The starting design is a 63-residue minibinder that lays two helices against a sulfurtransferase TusA family protein from Micrococcales.

Target sequence: MSAETPAGTEPSATGERVLLDNRRIPCAVGLIKAARTIADLESGTVLEIWSRDRFAPMEIPIWAERDGHLATALGRRGRWPTGYYVFEVVKDALPG

Starting design: EEEEEEEEREERIRMLRELIRYRERFAEILREHEGDEDNAEAYRELQAFLRLLKRMLRKMQRQ

The two are predicted to dock like this:
Amino acid sequence: MSAETPAGTEPSATGERVLLDNRRIPCAVGLIKAARTIADLESGTVLEIWSRDRFAPMEIPIWAERDGHLATALGRRGRWPTGYYVFEVVKDALPG
Amino acid sequence: EEEEEEEEREERIRMLRELIRYRERFAEILREHEGDEDNAEAYRELQAFLRLLKRMLRKMQRQ
């Protein structure tokens, strides 16, 4: 039986994945929230970040590398009126 | 090949300059309200990140 529970508990609650929705805030504020969020996570947890800030593709990888996390840019999600960038930041996963 | 790498590098430099300007404007706003302890901490974090961005820019520009 390999069914995931889609309701009652968010999928990220059963795995090592947490969502941070930063679509409505500038990246500078969003990074402060990301740092606070990831500080409470176990090493290896994936922090998924959503952002509409045009600088997110540059800022998030730089921030993650500074703190030893591995960031992967997944590109844009959604269509032209409501599209946003998606990133996966794995806590403490940067080699070294 | 080399032309594509150079164009990508130049574009990254351009974006990094714009990001630095964006962050500097945000820092000016925070400085005007630094009497608030939360803003003072945020200002310090912003300046540290800004120094990092500027170091990266210097490395990328080659002069």

All structures here are computer models, and the binding effects are predicted from them, not measured.

On the binder's first helix, M15, L16 and L19 gather around target M58, while E18, L19 and Y22 lie against target F55. E18 forms a salt bridge with target R54, R23 forms one with target E59, and F26 covers target A28 and V29. On the second helix, F49 nestles among target L31, E59, I62 and W63, with binder L52, L53 and M56 also meeting I62. This is our initial working design, and every change is made to the binder.

## Variant 1

Problem: Should we prioritize R23A+F49H when choosing binders to make?

Solution: No; predicted binding falls sharply, and the variant cannot be reliably placed. Alanine cannot keep the salt bridge to target E59, and histidine is smaller and more polar than the ring beside target L31 and W63. Either loss could matter.

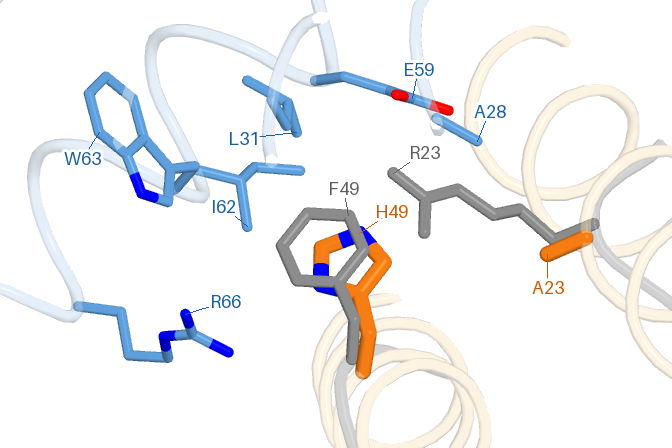
R23A+F49H is overlaid on the earlier pose, with old side chains gray, new ones orange, and target residues including A28, E59 and W63 blue. Throughout, dashed lines are the polar contacts of just the one model drawn; the text follows the consensus of the predictions, so the two can differ.

## Variant 2

Problem: Is Y22D+A42S expected to enhance or reduce affinity?

Solution: It is expected to enhance it, and both changes enter the working design. Position 22 loses its hydrogen bond to target D53 but stays against F55, while S42 gains one to target R36. New salt bridges join binder R23 to target D53 and binder E45 to target R36. This richer polar network may explain the gain, though neither change is tested alone.

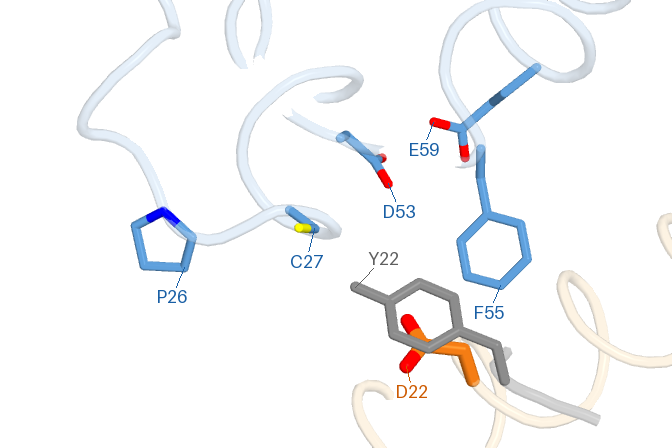
Y22D is shown near target D53, F55 and E59.

## Variant 3

Problem: Does L19F+S42V enhance predicted binding?

Solution: No, it greatly reduces it, leaving no dependable model of the complex. Phenylalanine may crowd leucine's place among target F55, M58 and E59, and valine lacks the hydroxyl that bonds to target R36.

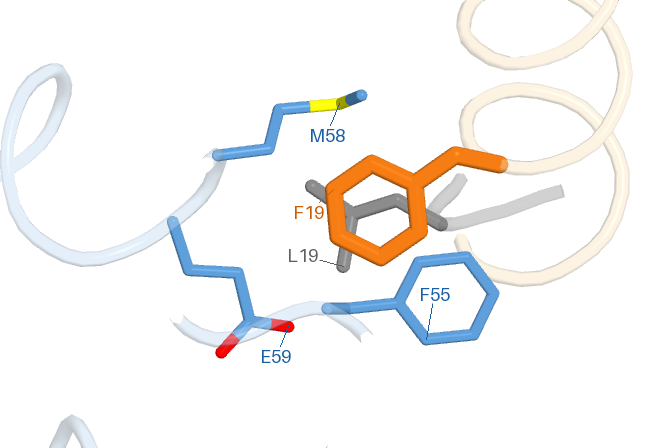
L19F is shown with target F55, M58 and E59.

## Variant 4

Problem: Could L19F+R23F+M56K weaken the interaction?

Solution: Yes, it is predicted to weaken it severely. With the placement uncertain, we can only reason from the old contacts: F23 cannot pair with target D53 and E59, F19 adds bulk, and K56 brings charge toward hydrophobic target I62.

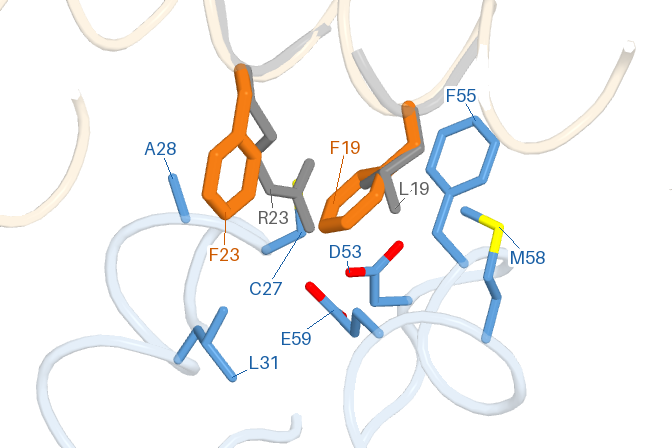
L19F+R23F appears with target D53, F55, M58 and E59.

## Variant 5

Problem: With L19M+E41Q, would you expect a stronger or weaker binder?

Solution: Neither; predicted binding is comparable, so the working design stays. Flexible, hydrophobic methionine keeps leucine's contacts with target F55, M58 and E59. Position 41 only grazes target R36 either way.

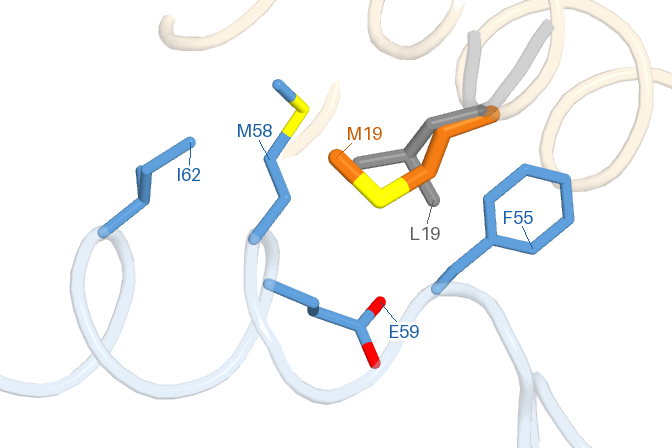
L19M appears with target F55, M58, E59 and I62.

## Variant 6

Problem: Does F26D+M56H deserve priority for making?

Solution: No; predicted binding falls. D26 still meets target A28 but loses V29, and its charge may suit that nonpolar patch poorly. H56 keeps the contact with target I62. Elsewhere, binder L46 reaches target A28, while binder F49 loses I62.

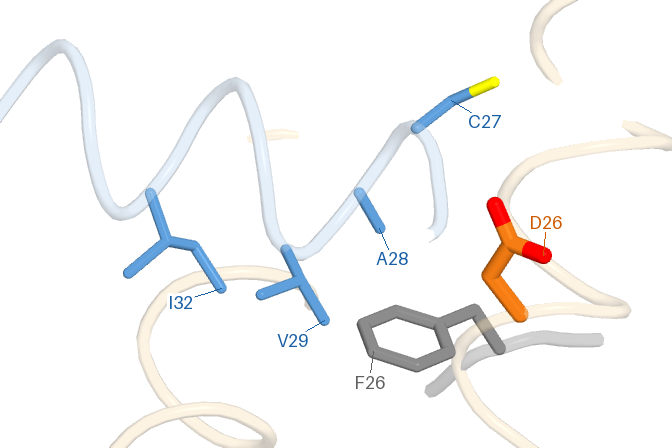
F26D is drawn beside target A28, V29 and I32.

## Variant 7

Problem: Should we expect L16F+F26Y+E45S to raise or lower affinity?

Solution: It is expected to lower it. F16 adds target I62 to its M58 contact, and Y26 retains target A28 and V29. S45, however, gives up the salt bridge to target R36 and finds no lasting partner, a plausible source of the decline.

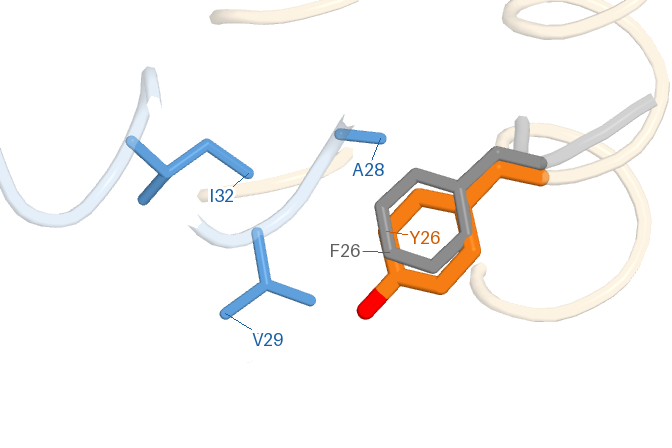
F26Y is shown with target A28, V29 and I32.

## Variant 8

Problem: Does L16T+F26Y improve binding in the model?

Solution: No, modelled binding drops. Y26 extends to target I32, but the shorter T16 only brushes target M58. Binder M15 also loses M58, and binder D22 loses target F55, suggesting a loosened first helix. A new hydrogen bond from binder R23 to the target's C27 backbone apparently cannot compensate, and binder E45 switches its salt bridge from target R36 to R66.

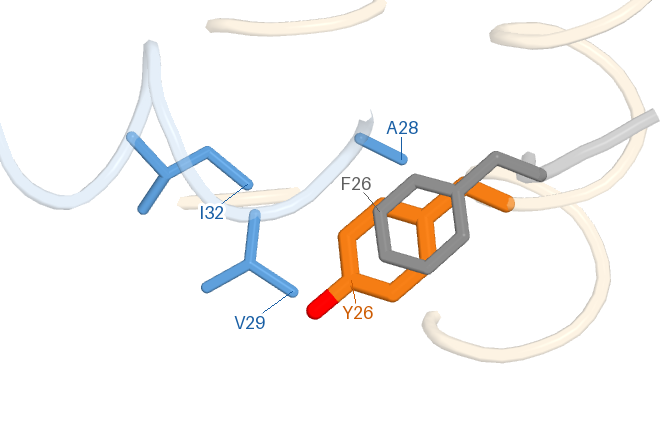
F26Y is drawn against target A28, V29 and I32.

## Variant 9

Problem: Could R12E+E18Q+M56Y loosen the binder's hold?

Solution: Yes, a large loss is predicted, with no trustworthy bound arrangement. E12 reverses a charge beside target M58, Q18 cannot make the salt bridge to target R54, and Y56 adds bulk near target I62. We cannot separate their effects.

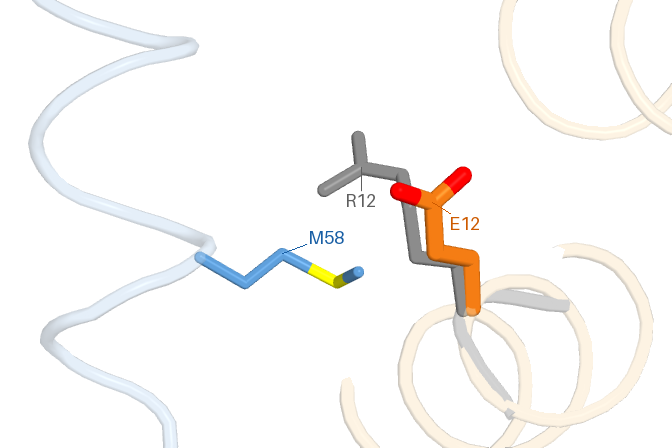
R12E is overlaid on the earlier pose beside target M58.

## Variant 10

Problem: Would you call L19M+D22E+L53I a stronger or weaker binder?

Solution: Much weaker, by prediction. Yet M19 still meets target F55, M58 and E59, E22 still meets F55, and I53 still meets target I62, so the contacts do not explain it. Since L19M is tolerated in variant 5, suspicion falls on the other changes or the combination.

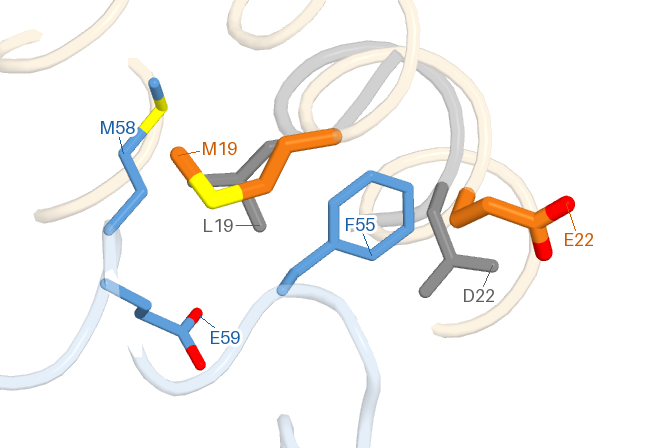
L19M+D22E is shown with target F55, M58 and E59.

## Variant 11

Problem: Should L19I+E41D move up our list of binders to make?

Solution: No; computed binding falls steeply, and no convincing complex emerges. E41 has little contact with target R36, so position 19 is the likelier cause. Isoleucine branches closer to the backbone than leucine and may fit poorly against target F55 and M58.

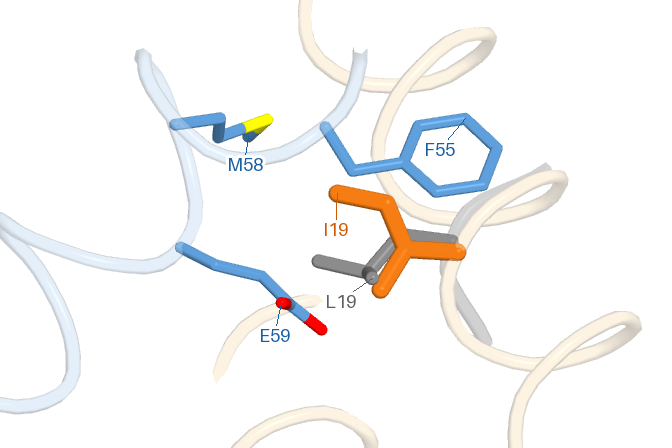
L19I appears beside target F55, M58 and E59.

## Variant 12

Problem: Is R23S+L52K likely to enhance or reduce affinity?

Solution: It is expected to reduce it greatly, and the binder's position is unresolved. Serine cannot replace arginine's salt bridges to target D53 and E59. Lysine puts a positive charge where leucine touches target I62 and R66, and R66 may repel it.

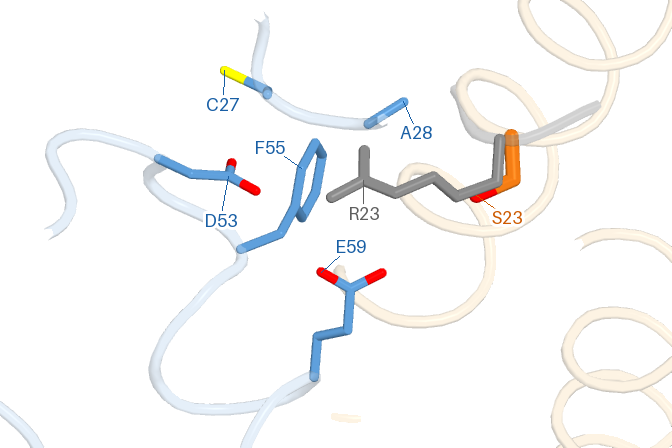
R23S is overlaid on the earlier pose near target A28, D53 and E59.

## Variant 13

Problem: Does L19F+E41M+S42E strengthen predicted binding?

Solution: No, it weakens it drastically, without a credible docking geometry. Changes at 41 and 42 alter the surface facing target R36 and remove the hydrogen-bonding serine. L19F again accompanies a large loss, consistent with crowding, although it is never tested alone.

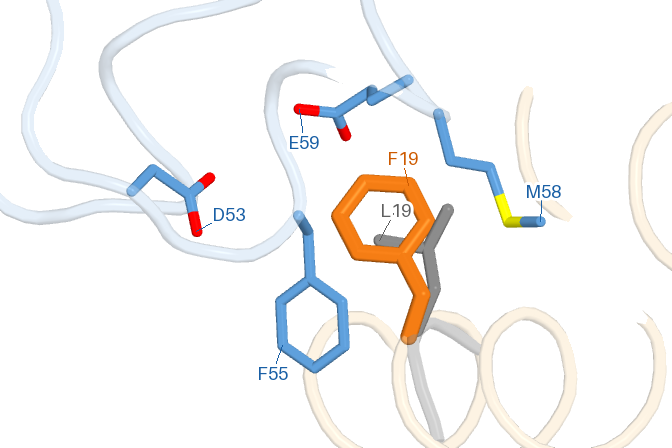
L19F is overlaid on the earlier pose among target F55, M58 and E59.

## Variant 14

Problem: Could E41R+L52H weaken the interaction?

Solution: Unlikely; it is predicted to strengthen it, and both changes join the working design. H52 leaves target I62 but stays against R66. R41 rests against target R36 despite their like charges, while binder D38 gains a salt bridge to R36. Nearby binder acids may offset the repulsion, but we cannot assign the gain to either change.

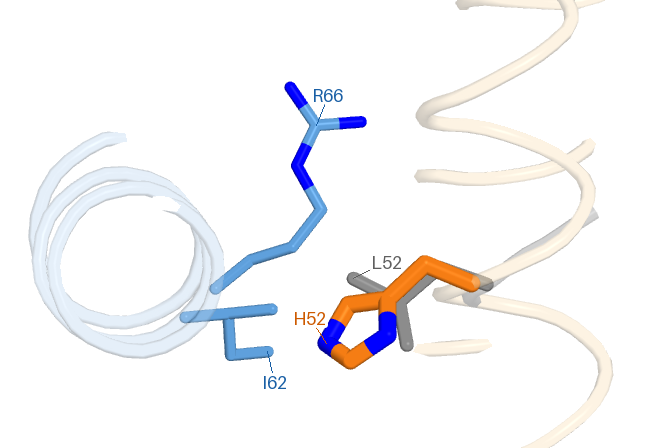
L52H is shown with target I62 and R66.

## Variant 15

Problem: If we make D22R+F49D+H52D, do you expect a stronger or weaker binder?

Solution: Far weaker in the prediction, with no well-defined placement. D49 puts a small, charged group where a ring meets target L31, I62 and W63, which is probably costly. The charge reversal beside target F55 and the lost ring beside target R66 may contribute.

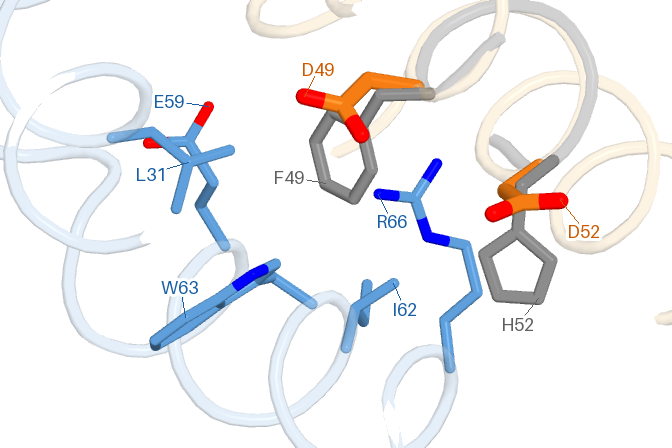
F49D+H52D is overlaid on the earlier pose with target L31, I62, W63 and R66.

## Variant 16

Problem: Should we give E45K+A48Y priority?

Solution: No; predicted binding declines. Y48 improves on alanine's faint contact, lying against target R66 and hydrogen-bonding to it. But K45 loses the salt bridge to target R36, and binder D38 and R41 lose their bridge and packing there too. Disrupting that cluster seems to outweigh the new bond.

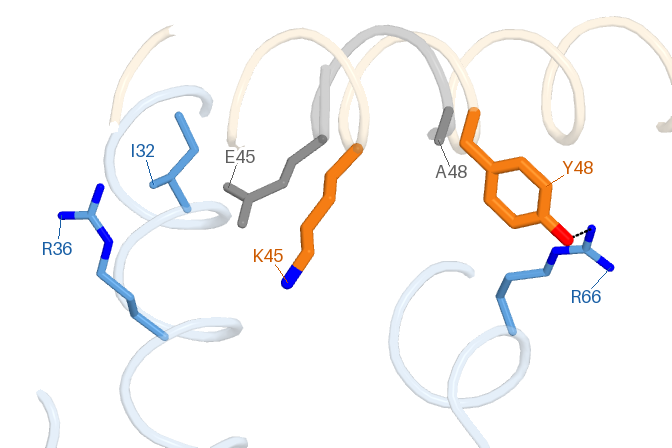
E45K+A48Y appears with target I32, R36 and R66.

## Variant 17

Problem: Is F26G+F49W+M56H expected to raise or lower affinity?

Solution: It is expected to raise it, and the working design takes all three changes. W49 keeps the contacts with target L31, E59, I62, W63 and R66 and adds a hydrogen bond to E59, something phenylalanine's ring cannot offer. G26 hardly reaches target A28, H56 stays on target I62, and binder E45 and L46 settle against target I32. Tryptophan is a plausible contributor, though removing the ring at 26 may also help the helices settle.

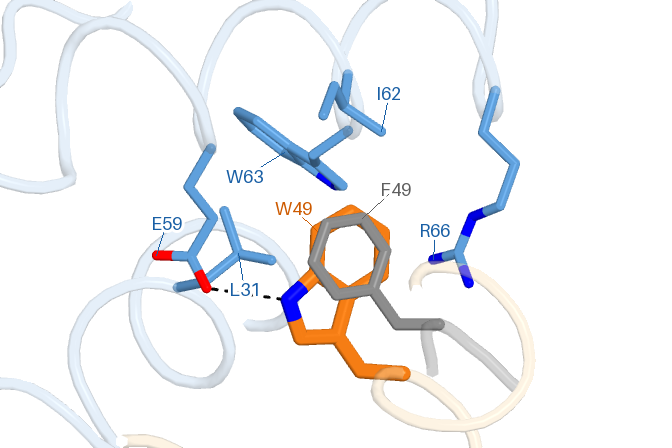
F49W is drawn among target L31, E59, I62, W63 and R66.

## Variant 18

Problem: Does E18D+L19R+L46I enhance modelled binding?

Solution: No, it reduces it heavily, and the bound geometry is uncertain. R19 brings a long, charged side chain to hydrophobic target F55 and M58, a likely mismatch. D18 shortens the reach toward target R54, and I46 reshapes the side chain facing target I32.

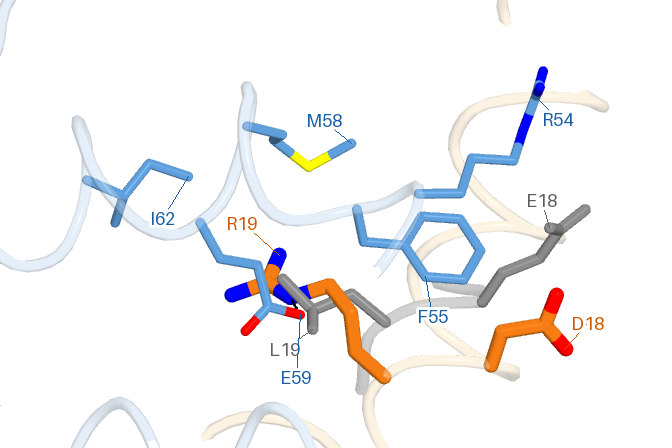
E18D+L19R is shown with target R54, F55 and M58.

## Variant 19

Problem: Could E5S+M15R weaken the interaction?

Solution: Unlikely; predicted binding stays similar, and the working design is unchanged. Position 5 has no lasting target contact either way. R15 keeps methionine's contacts with target F55 and M58 and hydrogen-bonds to the target's R54 backbone, but sits near that residue's positive charge. Binder E18 loses its bridge to R54, and binder L46 loses target I32, so gains and losses may cancel.

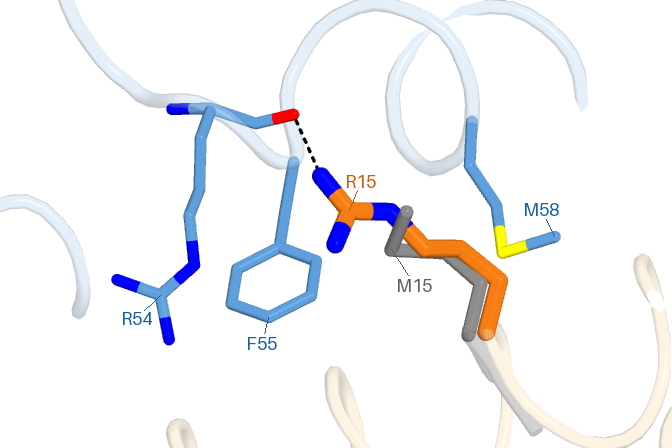
M15R appears beside target R54, F55 and M58.

## What the target wants

The best design overall is variant 17, which carries Y22D+F26G+E41R+A42S+F49W+L52H+M56H. It is predicted to bind far better than the start, with a confidently modelled interface.

Final design: EEEEEEEEREERIRMLRELIRDRERGAEILREHEGDEDNARSYRELQAWLRHLKRHLRKMQRQ

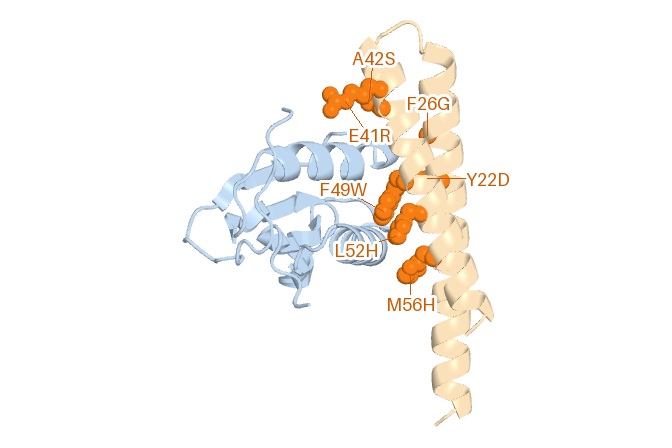
The final complex shows the target in pale blue and the binder in pale orange, with side chains that differ from the start as orange spheres.

The predictions favor a hydrophobic center with polar partners around it, although the changes come in groups, so each preference is an inference. On the first helix, they favor L16 against target M58, leucine or perhaps methionine at 19 against target F55 and M58, and arginine at 23 bridging target D53 and E59. A short aspartate suits position 22, and a ring at 26 is dispensable in the final setting.

On the second helix, they favor a large aromatic at 49, with tryptophan both filling the site by target L31, I62 and W63 and bonding to E59. Binder L53 and H56 cover target I62, and H52 meets target R66. Target R36 calls for acids at binder positions 38 and 45, with serine at 42.

The predictions argue against aromatic, beta-branched or positively charged residues at 19, small polar residues at 49, and giving up either R23 or the acid at 45.